Reading a nanobody interface with a bacterial RRXRR domain-containing protein

The starting design is a nanobody that sits across two neighbouring patches of a bacterial RRXRR domain-containing protein, one on a strand and one around a loop.

Target sequence: MPARRLLVNTTKRRKPLDEAERQRIKIEIDQFYARRRRIQVRQKQREHAARIRYPAGILVGITSCHFKEQVCLWVLSIEPNRGVPFDEDYAICGIDATGGYTRSVAVSIKHGTRVELIP

Starting nanobody: QVQLQESGGGLVQAGGSLRLSCAVSGSGFSNLRIDWYRQAPGKQRELVASLSSGGSTYYADSVKGRFTITRDNAKNTVYLQMNSLKPEDTAVYYCHALEPDPDNPHIDDMYWGQGTQVTVSS

This is the structural model for those sequences.
Amino acid sequence: MPARRLLVNTTKRRKPLDEAERQRIKIEIDQFYARRRRIQVRQKQREHAARIRYPAGILVGITSCHFKEQVCLWVLSIEPNRGVPFDEDYAICGIDATGGYTRSVAVSIKHGTRVELIP
Amino acid sequence: QVQLQESGGGLVQAGGSLRLSCAVSGSGFSNLRIDWYRQAPGKQRELVASLSSGGSTYYADSVKGRFTITRDNAKNTVYLQMNSLKPEDTAVYYCHALEPDPDNPHIDDMYWGQGTQVTVSS
């Protein structure tokens, strides 16, 4: 829902919208949802490709400008974007092998995150 | 350390309703993303619903309009209200939590509950 598109208000009562303004608001709402749908389609495509490339049981190394060191992960699954944050394509869920830990984690994959197989 | 306990599963007729509960113990409830997964016999576990710490929701297409995820911060509990149940909803339902790692941005610790059985008869 576009935040700007909330109907505005004087303190007494609101004027009815004319037909041209109602049509313009509808077009803007439709464009907002169409853009959001296109983003979701690209995210699903990247998720699908990741499920093929990173099957359960392999070891991957994940790097990003936000990490001090490469995160090493035994892959358990690839999970879809959950709508927030919008810039997350998918998550790799697995067992963290960095530094000998055995905890289960989810690592967000975003633009600028690099994933590579560890032989 | 976060621990999750599901409850509220059972047998219900098609068209009926059921509410699952996930009681969360440990610190940091308000910072958690809470998910519901389900696993039907012979199928892979699938994400059903998610509730972010900020209140945003996600639902799988198969349950949209029928299931609602909510939280009660006073009870540290997340609910899954399941309406208009179908035999295809029969599964073990798992509560799942993601806790942000303060030292590693974009990495969350994962926690799973033990699961609760939901059976929908025709």

Numbering is sequential along each chain and follows no antibody scheme. The binder's CDR3 pairs its backbone with target Ser104, Ala106 and Ser108, while binder Ile107 and Met110 cover nearby hydrophobic side chains. CDR1, CDR2 and the framework gather around target Glu79 to Arg82. All structures and outcomes here come from computational prediction, and none is measured. Each design is compared with the best so far, the incumbent.

Engineered into the starting design, methionine in place of Ile107 and valine in place of Asp108 loosen predicted binding. Binder Ile107 had rested against target Phe67, Val71, Val105 and Val107. A flexible methionine may fit that patch less well, but the variant cannot be placed reliably, so the cause stays open.

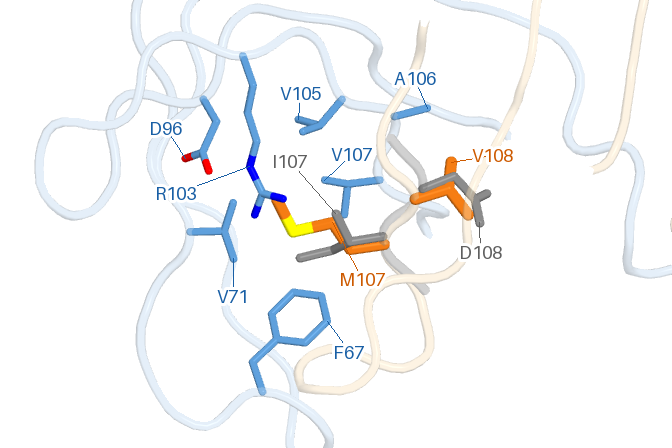
Methionine at 107 and valine at 108 near target Phe67, Val105 and Ala106, with old side chains gray, new ones orange and target residues blue. These views use one predicted model apiece and draw its polar contacts as dashes; some don't hold up in repeat predictions, and the text doesn't count them.

Should phenylalanine in place of Tyr58 and serine in place of Asp108 be adopted, the target is expected to be held about as tightly. The ring still meets target Arg82, and serine keeps the hydrogen bond to target Ala106, which uses only backbone atoms. The starting design remains the incumbent.

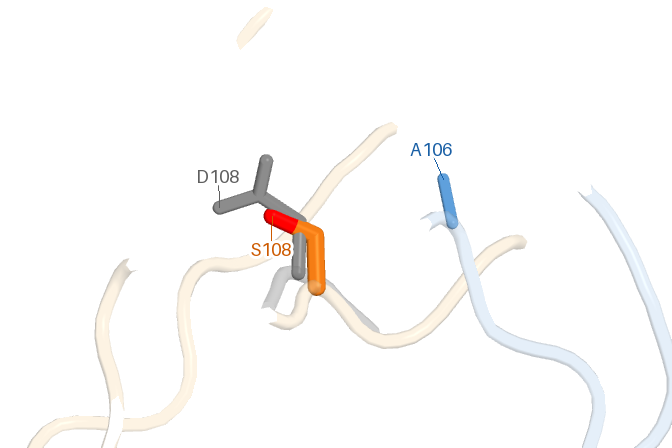
Serine in place of Asp108, beside target Ala106.

Within the binder, arginine in place of Leu98 and tyrosine in place of Asp108 increase predicted affinity. Leucine had leaned on target Arg82, whereas arginine hydrogen-bonds to target Asn81 and the backbone of Pro80. Tyrosine keeps the backbone bond to target Ala106 and adds packing there. Binder Asp35 loses its salt bridge to target Arg82, while binder Arg45 gains one to target Glu79. Either edit could be responsible, and both are carried forward.

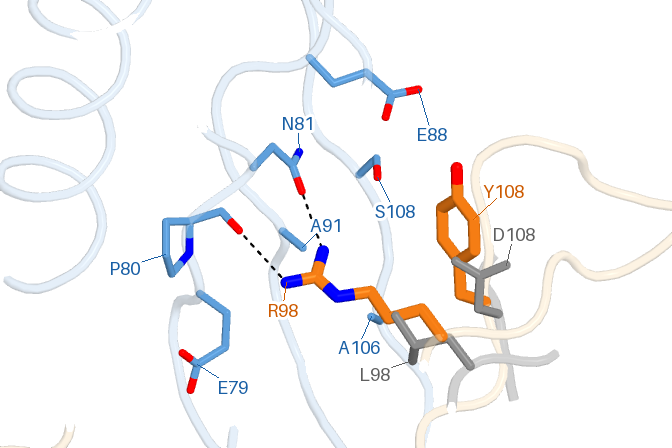
Arginine at 98 and tyrosine at 108, with target Pro80, Asn81 and Ala106.

Isoleucine in place of both His106 and Tyr108 has the predicted consequence of greatly weakened binding. The histidine had touched target His66 and Lys110 and hydrogen-bonded to Glu88. No dependable arrangement emerges for the variant, though losing two rings plausibly leaves the strand pairing poorly supported.

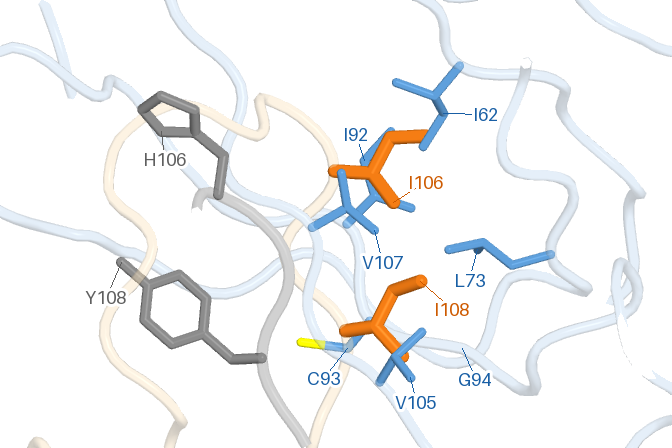
Isoleucines at 106 and 108, laid onto the earlier design's pose, with target Cys93, Val105 and Val107.

On this prediction, lysine in place of Arg98 and phenylalanine in place of Tyr108 would make binding weaker. Phenylalanine retains tyrosine's contacts, but lysine gives up the bonds to target Pro80 and Asn81 and settles against Ala106. This suggests that arginine's several hydrogen-bond donors matter beyond its charge, although the missing tyrosine hydroxyl may also count.

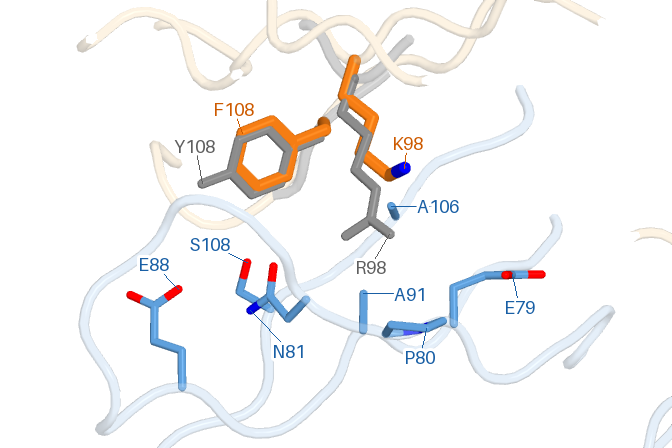
Lysine at 98 and phenylalanine at 108, with target Pro80, Asn81 and Ala106.

When valine is put in place of Tyr108, phenylalanine in place of Asp109 and asparagine in place of Met110, modelled binding weakens sharply. Aspartate had formed a salt bridge with target Arg103, and methionine had covered target Cys93 and Val105, a surface unlikely to suit polar asparagine. The variant's placement is uncertain, and the edits cannot be separated.

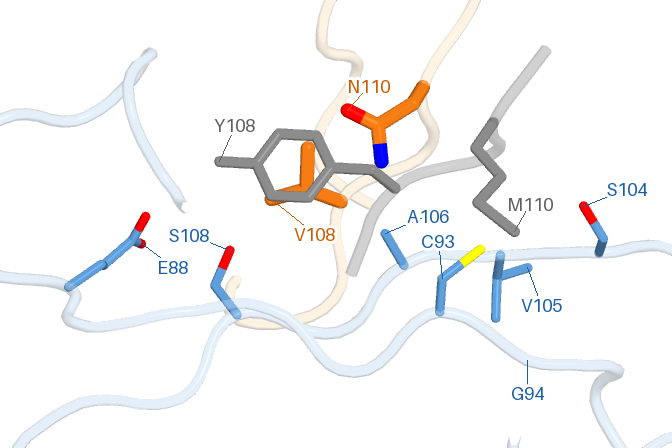
Valine at 108 and asparagine at 110, with target Cys93, Val105 and Ala106.

Introduced into the incumbent, methionine in place of Thr57 and glutamine in place of Asp109 roughly preserve predicted binding. Position 57 loses its backbone bond to target Arg36. The salt bridges to target Arg103 also go, while glutamine and other CDR3 residues pick up target Tyr101. Those bridges therefore look replaceable, but neither edit is kept.

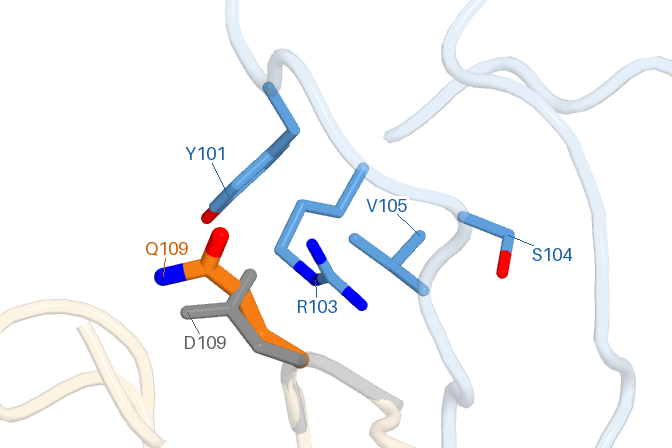
Glutamine in place of Asp109, near target Tyr101 and Arg103.

Should threonine in place of Gly28 and leucine in place of Arg98 be adopted, the target is expected to be held more weakly. Position 28 makes no lasting contact in either form. Leucine only grazes target Ala106 and cannot supply arginine's bonds to the loop, making it the likelier cause.

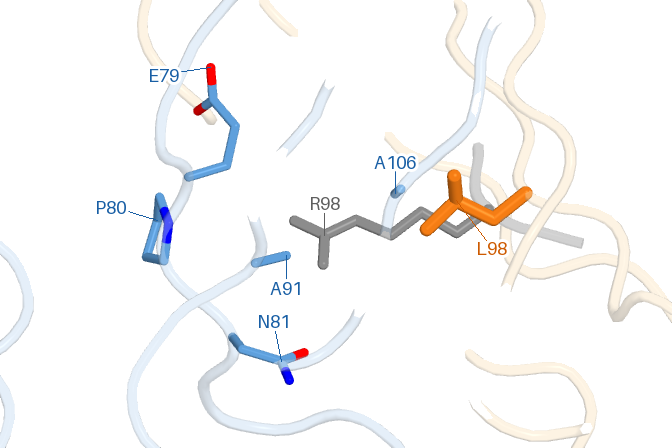
Leucine in place of Arg98, with target Pro80, Asn81 and Ala106.

Within the binder, glutamine in place of Arg33, leucine in place of Arg98 and threonine in place of Asp109 decrease computed affinity. Threonine still hydrogen-bonds to target Arg103, but both arginines' bonds to target Asn81 and the loop backbone disappear. Polar contacts with target Arg82 return, apparently without making up the loss.

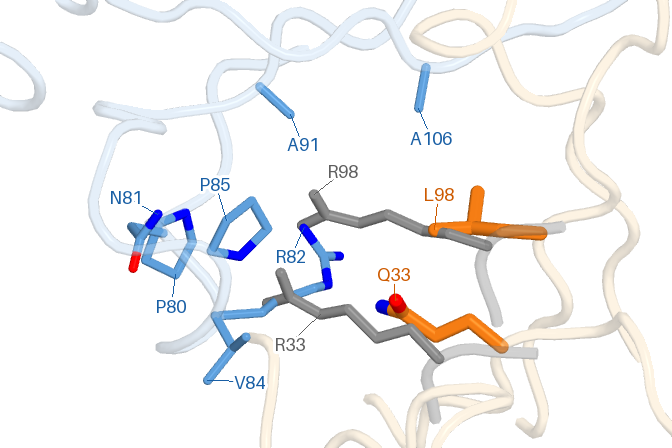
Glutamine at 33 and leucine at 98, with target Pro80, Asn81 and Arg82.

Leucine in place of Ser56, glutamine in place of Asp101 and tyrosine in place of His106 have the predicted consequence of strengthened binding. Leucine merely brushes target Gly83, and glutamine gives up a salt bridge to target Arg103. Tyrosine loses histidine's hydrogen bond to target Glu88 but lies across His66, Glu88, Ser108 and Lys110. That broader cover is a plausible explanation, though it is not tested alone. All three edits join the incumbent.

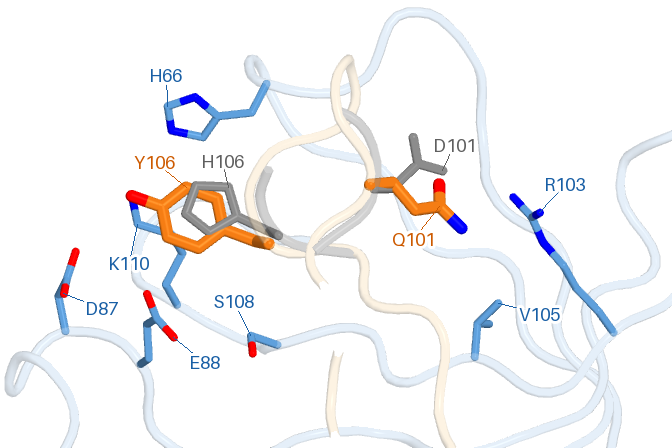
Tyrosine at 106 and glutamine at 101, with target His66, Glu88, Arg103 and Lys110.

On this prediction, isoleucine in place of Tyr58 and phenylalanine in place of Tyr106 would make binding weaker. Phenylalanine keeps the same partners, whereas isoleucine retains target Arg82 but no longer reaches Gln40. The smaller side chain at 58 may explain the drop, without ruling out a role for the hydroxyl at 106.

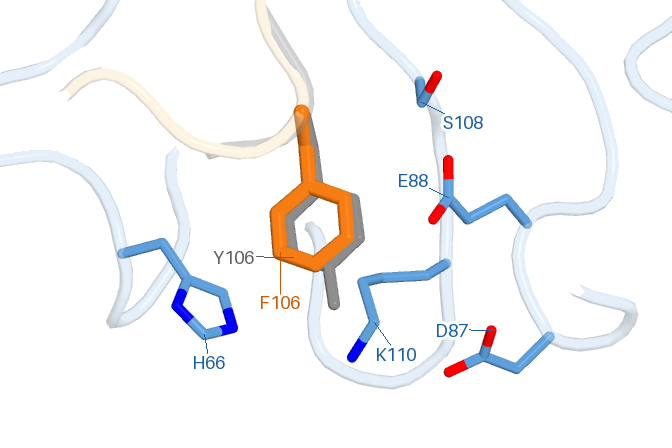
Phenylalanine in place of Tyr106, with target His66, Glu88 and Lys110.

When isoleucine is put in place of Ser50 and serine in place of Asn104, the hold on the target is expected to strengthen. Binder position 104 has no persistent contact before or after. Serine at 50 had scarcely reached target Arg82, while isoleucine nestles against target Asn81 and Val84, probably filling space beside the loop with nonpolar surface. Both edits are carried forward.

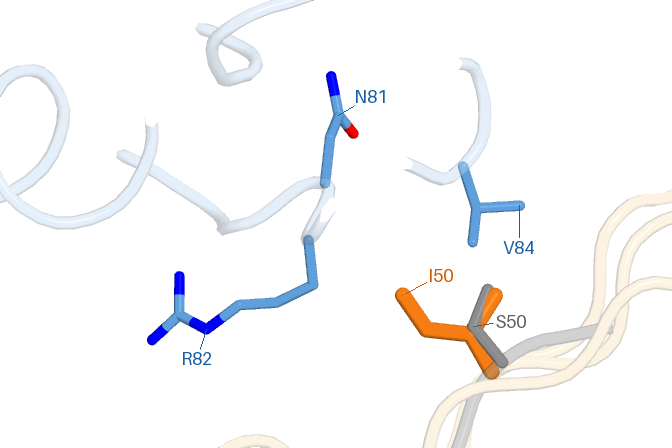
Isoleucine in place of Ser50, with target Asn81, Arg82 and Val84.

Engineered into the incumbent, serine in place of Leu56 and arginine in place of Met110 loosen predicted binding severely. Leucine by now rests on target Arg36 and Val84, and serine loses both. Arginine stays against target Cys93 and Val105 and gains a salt bridge to Glu79, but the backbone pairing with target Ser104 and binder Tyr37's bond to Glu79 are lost. Burying a charge here may cost more than the bridge repays.

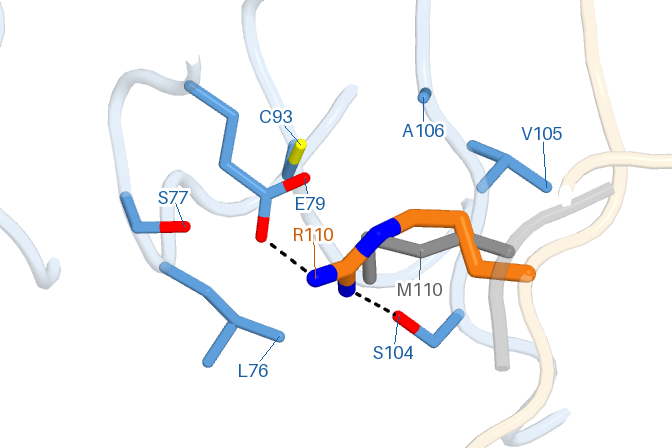
Arginine in place of Met110, with target Glu79, Cys93 and Val105.

Should tryptophan in place of Tyr58 and leucine in place of Tyr108 be adopted, the target is expected to be held far more weakly. Tryptophan still touches target Arg82 but loses the hydrogen bond to it and the contact with Gln40. Leucine keeps only the backbone bond, shedding tyrosine's packing against target Ala106 and the bond it now makes to Glu88. Both tyrosines appear to offer more than bulk.

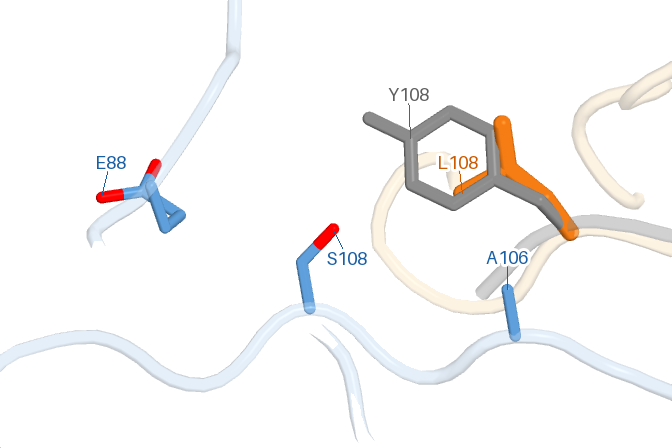
Leucine in place of Tyr108, with target Glu88, Ala106 and Ser108.

Within the binder, lysine in place of Arg33 and phenylalanine in place of both Tyr58 and Tyr106 greatly decrease predicted affinity. Each edit looks conservative, yet together they remove groups that had bonded to target Pro80, Asn81, Arg82 and Val84. With no trustworthy model of the bound variant, that explanation remains tentative.

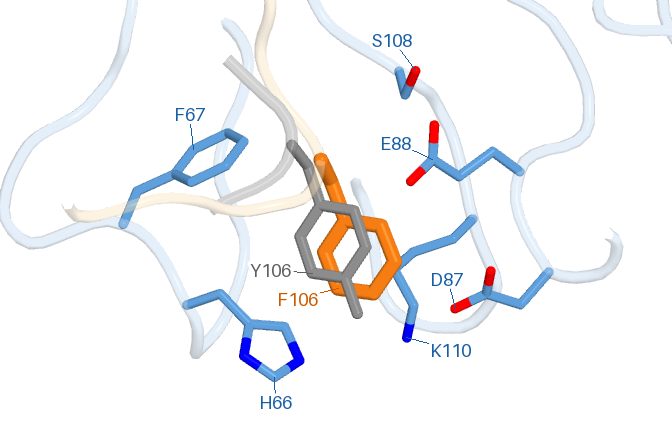
Phenylalanine in place of Tyr106, laid onto the earlier design's pose, with target His66, Glu88 and Lys110.

The best design overall carries Ile50, Leu56, Arg98, Gln101, Ser104, Tyr106 and Tyr108. Its interface is confidently modelled, and it is predicted to bind far better than the start.

Final nanobody: QVQLQESGGGLVQAGGSLRLSCAVSGSGFSNLRIDWYRQAPGKQRELVAILSSGGLTYYADSVKGRFTITRDNAKNTVYLQMNSLKPEDTAVYYCHAREPQPDSPYIYDMYWGQGTQVTVSS

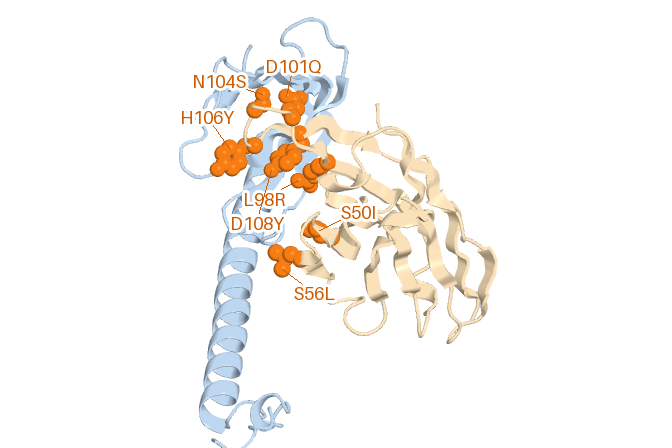
The whole final complex, with the target pale blue, the binder pale orange and side chains that differ from the start as orange spheres.

Against this target, the predictions favor a CDR3 that pairs its backbone with the strand through binder positions 106, 108 and 110. They prefer tyrosines at 106 and 108, near target Glu88, and hydrophobic Ile107 and Met110 over the nonpolar surface. At the target loop, they favor binder arginines at 33 and 98 to donate hydrogen bonds, with Ile50, Leu56 and Tyr58 providing packing and framework Tyr37 and Arg45 holding target Glu79. Salt bridges to target Arg82 and Arg103 seem dispensable. Since the edits came in groups, individual preferences are inferences, but the predictions argue against replacing either loop-binding arginine, putting aliphatic side chains at 58, 106 or 108, or bringing a polar or charged residue to 110.